User: The target is the transcription elongation factor GreA/GreB C-terminal domain-containing protein from Bacillales.

Target sequence: MNHSNLSREFYAQQLVYIDENIKDLTTLYLSSTPIQDRIKHFFNLYVLEVEELLSENGKKGFISLFHKVFIGTKVTVLLEEDNETEDFVICLPEQSNPDSGFISFLSPVGRQLLLRNLGEQLLLKIPTGDLQVTIRDISYVGDLLEMEERYKEA

Starting minibinder: MSELERDAVRYAKAFLSGFGDIEAEEEEDSEEARYYRELRERLLEYLRETGARLNLRAILALARAR

Predicted complex (target, then binder):
Amino acid sequence: MNHSNLSREFYAQQLVYIDENIKDLTTLYLSSTPIQDRIKHFFNLYVLEVEELLSENGKKGFISLFHKVFIGTKVTVLLEEDNETEDFVICLPEQSNPDSGFISFLSPVGRQLLLRNLGEQLLLKIPTGDLQVTIRDISYVGDLLEMEERYKEA
Amino acid sequence: MSELERDAVRYAKAFLSGFGDIEAEEEEDSEEARYYRELRERLLEYLRETGARLNLRAILALARAR
Repeated sequence: MNHSNLSREFYAQQLVYIDENIKDLTTLYLSSTPIQDRIKHFFNLYVLEVEELLSENGKKGFISLFHKVFIGTKVTVLLEEDNETEDFVICLPEQSNPDSGFISFLSPVGRQLLLRNLGEQLLLKIPTGDLQVTIRDISYVGDLLEMEERYKEA
Repeated sequence: MSELERDAVRYAKAFLSGFGDIEAEEEEDSEEARYYRELRERLLEYLRETGARLNLRAILALARAR
């Protein structure tokens, strides 16, 4: 289901969400003031990227949603050492369900994947060490996330 | 399920949900950070004892455990 107007609405609402909630969310999920400040600065940059996304000539959807990881994208990651892939949907904290690959944008994995580019290689920090991974695919899935929000209003 | 496995599962779930923040655990001196540091050590101990590979897939499998 391809709904370019829905993706514009999704990211416009996301800017409002971040503006209203990011301070409280970082306090809730991150206990260290230096880390909270670091994450706050990161999300200032993230907001600029979303604003640039919304400035695209988006007649047929946003091209950047296939090239860069945003909240509301599904990311396929190649685990280089295992030559296997994993899918993650980067979502809001309340939508997190690790069993299905839905991870919060504030989680360690989610934060490390945000704004990464398609094809980018990175060292993903996990509890057991660093893993070399490659971003193999990025796709918009915000419509699935928005369907829950709309039903709450009914 | 042993206490060690239960702790390992708890940390794996926390790491994927946003609570098990490795940077905070290494940089902070708080009760919460100490708690998660201890759980992370239990995860590492569990993986070593079971012979599991120390990779993301092993952590994901633990997070999906009942």

Advisor: Every structure and outcome here comes from a model's predictions, and nothing is measured in a lab.

User: Binder L16 touches target P98, L56 touches target L79, F88 and I126, and R64 touches target D99. Is L16F/L56F/R64M predicted to bind more poorly?

Advisor: No, better, and it becomes the parent. F16 adds target F88, I103 and V109, with backbone hydrogen bonds to S104 and S107. F56 adds target L124 and L131, while M64 keeps D99. The rings probably fill hydrophobic space, though no mutation is isolated.

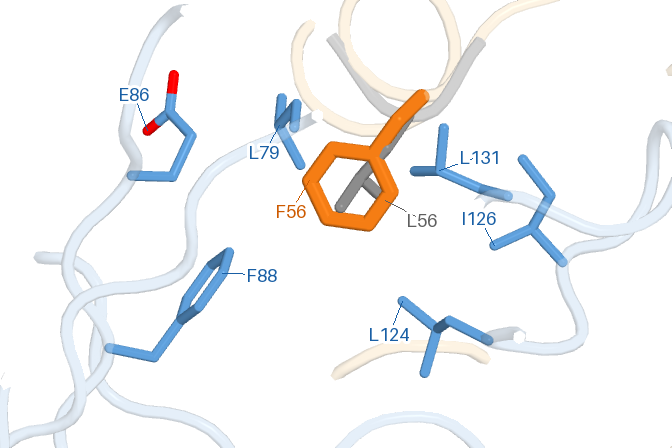
L56F among target L79, F88, L124, I126 and L131, with the old side chain gray, the new orange and the target blue. Dashes in these pictures mark polar contacts in a single prediction; only those that persist from model to model count as bonds in the text.

User: A33 has no steady contact, and R40 rests on target P127. Which way does predicted binding move with A33M/R40S?

Advisor: Sharply downward, with no reliable pose. Serine may be too short to cover P127, but A33M could also be responsible.

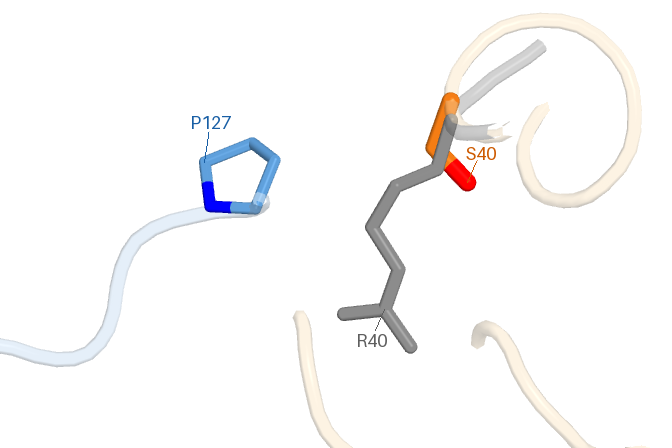
R40S beside target P127.

User: E23 pairs with target K125, and F56 fills its hydrophobic patch. Would E23D/F56L be a step backward?

Advisor: Yes, predicted binding worsens. D23 loses the salt bridge, and L56 keeps only target L79 and F88. Both side chains may lack reach.

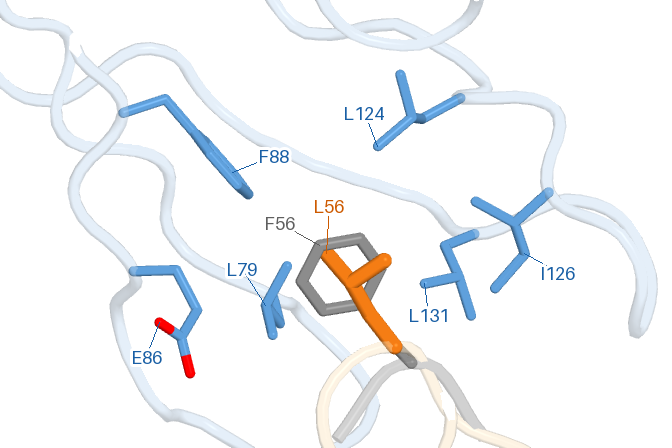
F56L among target L79, F88, L124, I126 and L131.

User: L44 touches target T128, N55 grazes E81 and T128, and R57 bridges to D82, E84 and E86. Is L44Y/N55K/R57K neutral?

Advisor: No, it is predicted to be detrimental. K57 keeps those salt bridges, while Y44 and K55 add hydrogen bonds to target P127 and E81. Binder F15 loses its backbone bond to target V109, but the cause is unclear.

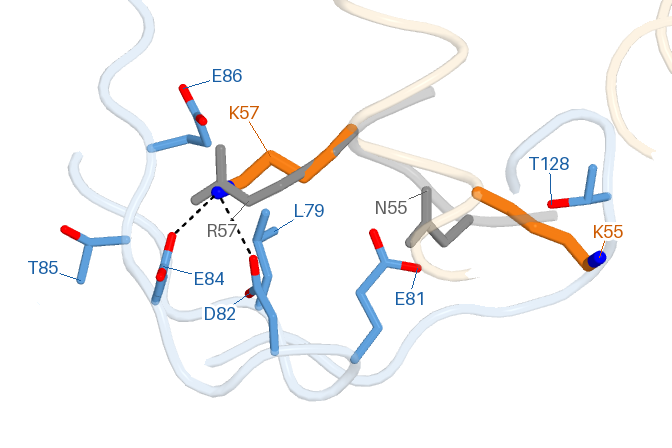
R57K and N55K near target E81, D82, E84, E86 and T128.

User: F15 lies against target P108, V109 and K125 through P127, D21 pairs with R111, and E25 has no steady partner. Is F15Y/D21E/E25R a poorer binder?

Advisor: Yes, in the prediction. Y15 hydrogen-bonds to the target K125 backbone but loses I126, E21 trades R111 for Y29, and R25 makes only glancing contact. Binder F16 also loses contacts, suggesting poorer seating.

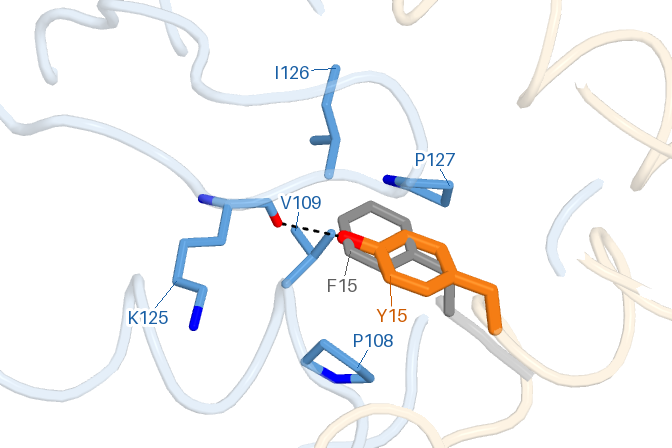
F15Y among target P108, V109, K125, I126 and P127.

User: F16 nestles among target F88, P98, I103 and V109. Where does F16N take binding?

Advisor: Far downward in the model, with no dependable pose. This lone mutation suggests that the hydrophobic pocket suits a small polar amide poorly.

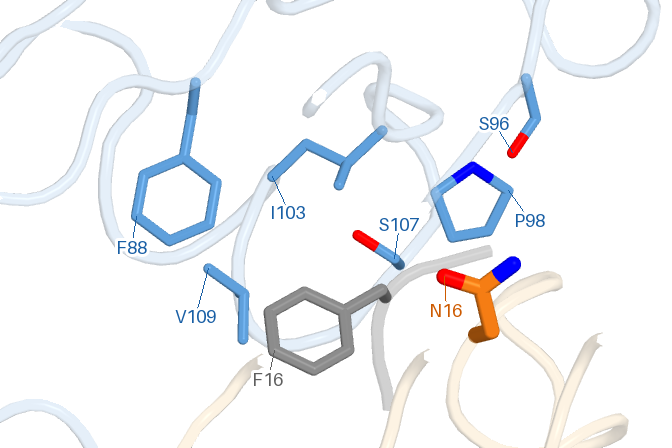
F16N near target F88, P98, I103 and V109.

User: Would F16M/E23Q, changing that pocket ring and the partner of target K125, be a step backward?

Advisor: Yes, a large predicted one. M16 loses target I103 and the S104 bond, and Q23 holds no steady contact. Flexible methionine may fill the pocket less well.

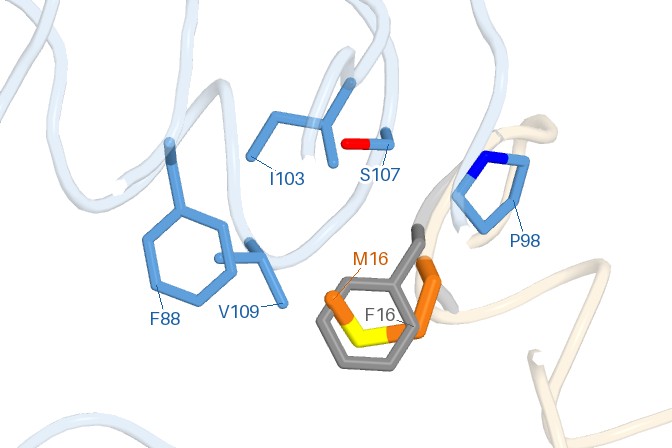
F16M among target F88, P98, I103 and V109.

User: Is F16I/R40E/I59V neutral? It changes the pocket ring and two residues touching target P127.

Advisor: No, it is predicted to be very detrimental and yields no credible pose. Branched isoleucine may fit badly, but the other mutations could contribute.

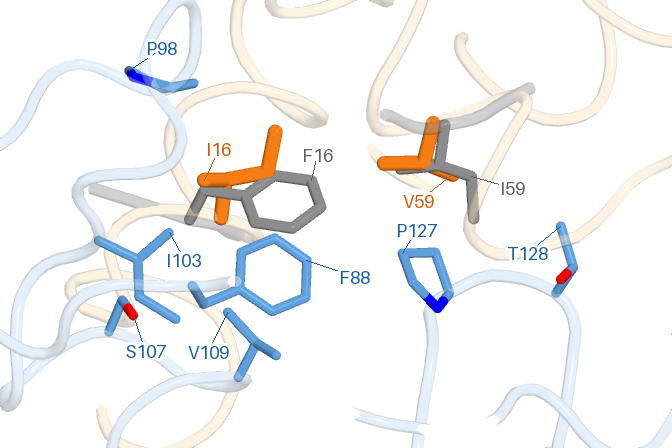
F16I and I59V laid onto the parent's pose, near target F88, P98, V109 and P127.

User: Besides F16 in its pocket, E32 brushes target L28 through S31, and L60 touches E86. Is F16A/E32K/L60F a poorer binder?

Advisor: Yes, far poorer by prediction. A16 keeps only target P98, and K32 touches S31. F60 reaches target P98 and I103, apparently without compensating for the missing ring.

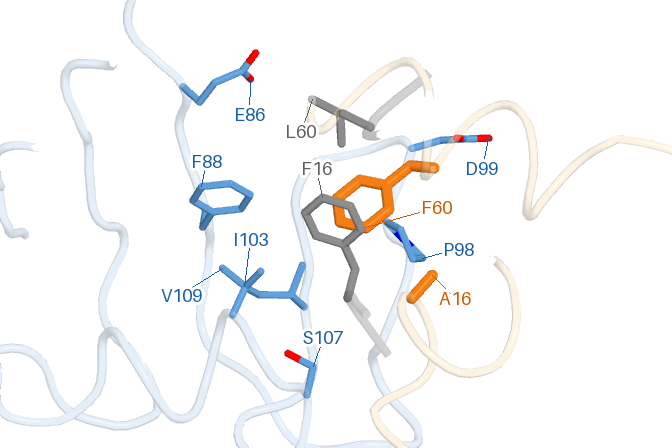
F16A and L60F near target F88, P98 and I103.

User: E28 hydrogen-bonds to target S32 and touches I35, and F16 occupies the pocket. Which way does F16W/E28N go?

Advisor: Predicted binding falls steeply, leaving no trustworthy pose. Tryptophan may be too bulky, though E28N clouds that inference.

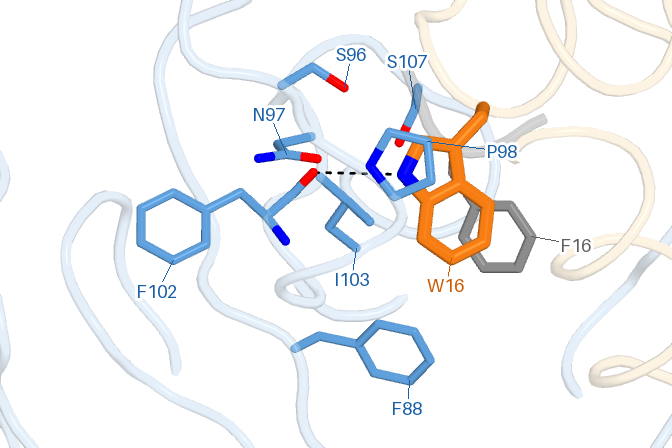
F16W near target F88, P98, F102 and I103.

User: F15 spans target P108 and P127, and I22 touches K125 and I126. Would F15W/I22V be a step backward?

Advisor: Yes, modelled binding worsens. W15 loses the backbone bond to target V109, V22 moves to P127, and the pose shifts. The larger ring may displace neighboring F16, which loses target F88 and I103.

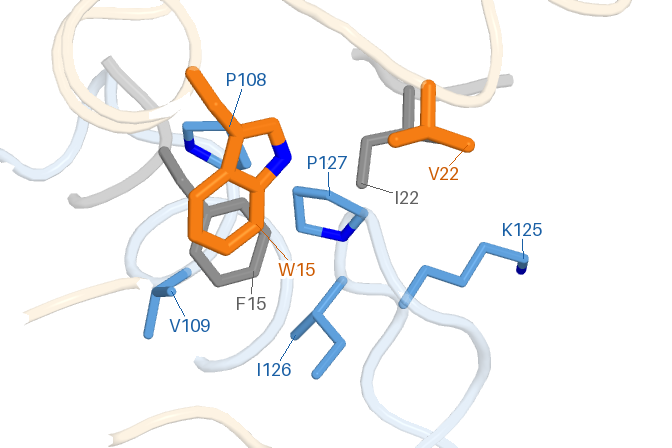
F15W and I22V near target P108, V109, I126 and P127.

User: Y11 rests on target P127. Is Y11F neutral?

Advisor: No, it is predicted to be detrimental. F11 still touches P127, yet contacts with target S96, L106 and R111 disappear elsewhere. The hydroxyl seems to matter, although the contacts don't show why.

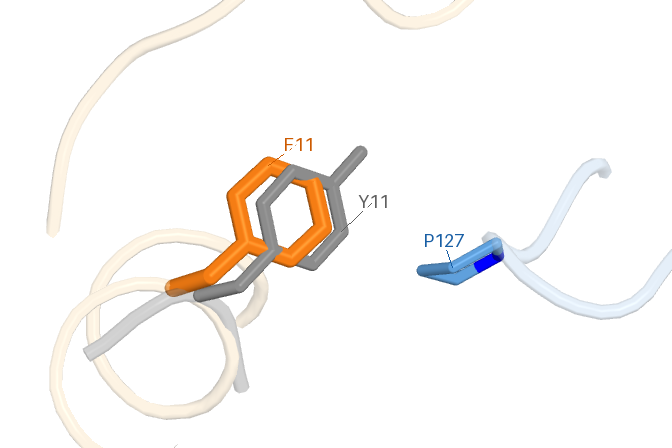
Y11F beside target P127.

User: N55 only skims target E81 and T128. Is N55P a poorer binder?

Advisor: No, it is predicted to be far better and becomes the parent. P55 settles against target T128, binder L54 gains target E81 and D82, and binder L44 gains P127. Proline probably steadies the start of the third helix, positioning its neighbors.

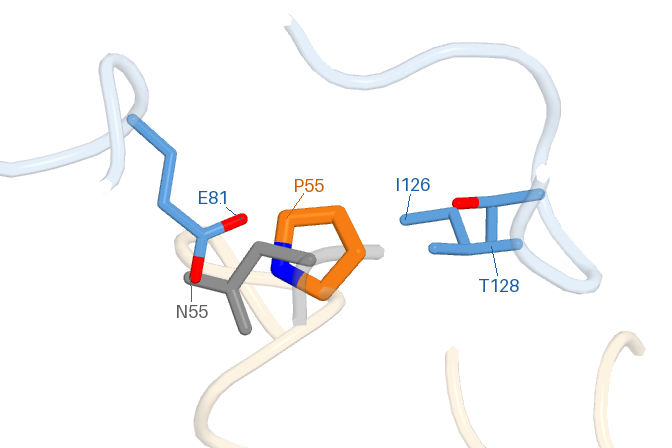
N55P near target E81, I126 and T128.

User: In this parent, E23 pairs with target R38 and touches K125, while A24 touches I35. Which way does E23M/A24G move binding?

Advisor: Upward in the prediction, making it the next parent. M23 lies across target P108, K125, I126 and P127. G24 has no steady contact, but binder E26 picks up target I35. Methionine plausibly suits this largely nonpolar surface, and glycine may let the loop adjust.

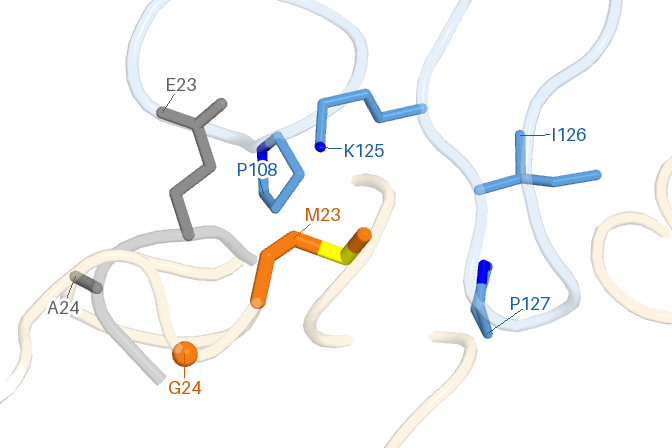
E23M and A24G near target P108, K125, I126 and P127, with the old binder laid onto the new pose.

User: F16 holds the pocket, E25 lacks a steady partner, and R57 bridges to target D82 and E86. Would F16L/E25A/R57L be a step backward?

Advisor: Yes, a large one, with no reliable pose predicted. The starting design docks with L16, so removing charge beside the target's acidic residues may add to the damage.

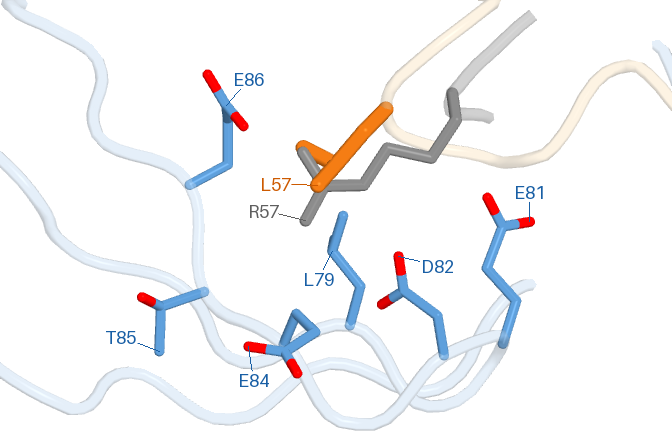
R57L laid onto the parent's pose, near target E81, D82, E84 and E86.

User: F15 has its backbone bond to target V109, and E26 touches I35 and pairs with R38. Is F15Y/E26G neutral?

Advisor: No, it is detrimental in the model. Y15 again bonds to the target K125 backbone, but the V109 bond and both F16 backbone bonds vanish. G26 loses the salt bridge. Either mutation could be responsible.

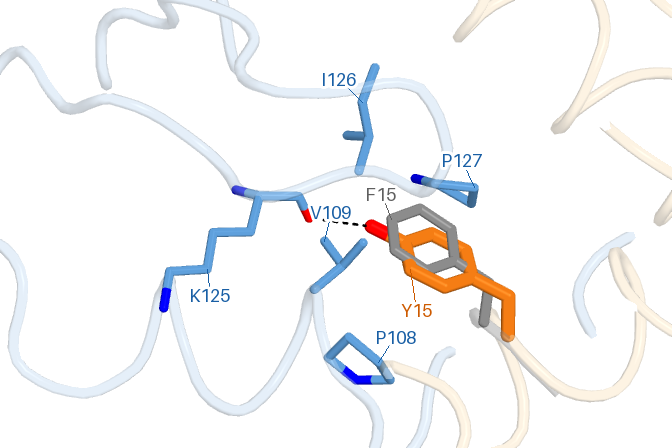
F15Y near target P108, V109, K125, I126 and P127.

User: F15 covers target P108 and P127, E28 now has no steady contact, and P55 touches T128. Is F15R/E28Q/P55N a poorer binder?

Advisor: Yes, far poorer as predicted, with no convincing pose. It puts a charge on a nonpolar patch and removes the helpful proline, and both probably cost something.

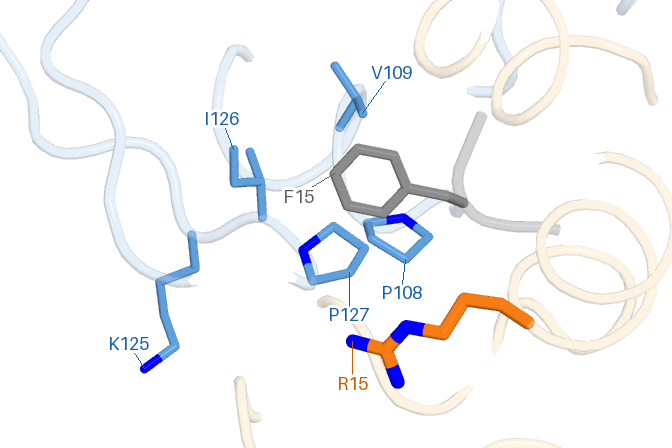
F15R laid onto the parent's pose, near target P108, V109, I126 and P127.

User: R40 touches target P127 and bonds to its backbone, and F56 contacts L79, F88, L124, I126 and L131. Where does R40Y/F56L take binding?

Advisor: Steeply downward in the prediction. Y40 keeps both interactions, while L56 loses target F88, L124 and the E81 backbone bond. That points toward the missing ring without isolating it.

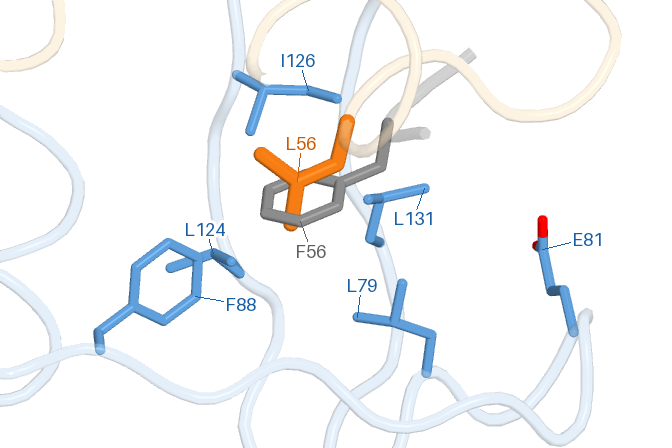
F56L among target L79, F88, L124, I126 and L131.

User: Which candidate comes out best overall?

Advisor: The one carrying L16F/E23M/A24G/N55P/L56F/R64M, which is predicted to bind far better than the start.

Its sequence is: MSELERDAVRYAKAFFSGFGDIMGEEEEDSEEARYYRELRERLLEYLRETGARLPFRAILALAMAR

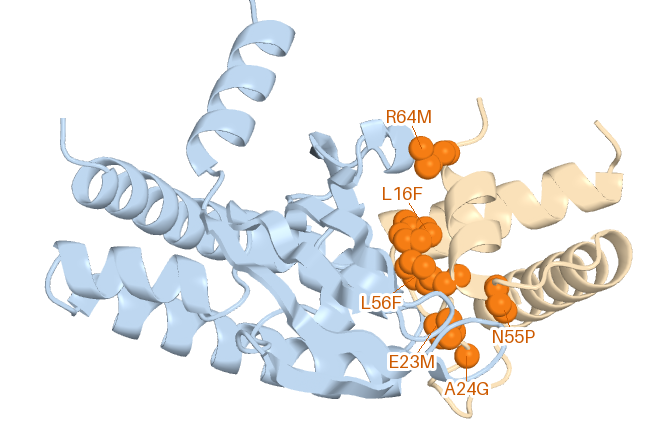
The final complex, with the target pale blue, the binder pale orange and side chains that differ from the start as orange spheres.

User: What does this target want from a binder?

Advisor: The predictions favor phenylalanine at three binder positions: 16 in the pocket of target F88, P98, I103 and V109, 56 against target L79, F88, L124, I126 and L131, and 15 beside target P108 and P127. They also favor proline at 55, tyrosine at 11, and methionine at 23 together with glycine at 24. Around these, the best design covers target P127 with R40, L43, L44 and I59, sets R57 against target D82 and E86, and pairs E26 with target R38.

They argue against a small polar residue at 16 and against removing the hydroxyl at 11. Every other replacement of the three phenylalanines also fares worse, though always alongside further mutations. Extra hydrogen bonds bring no predicted gain in candidates that loosen the backbone contacts of F15 and F16.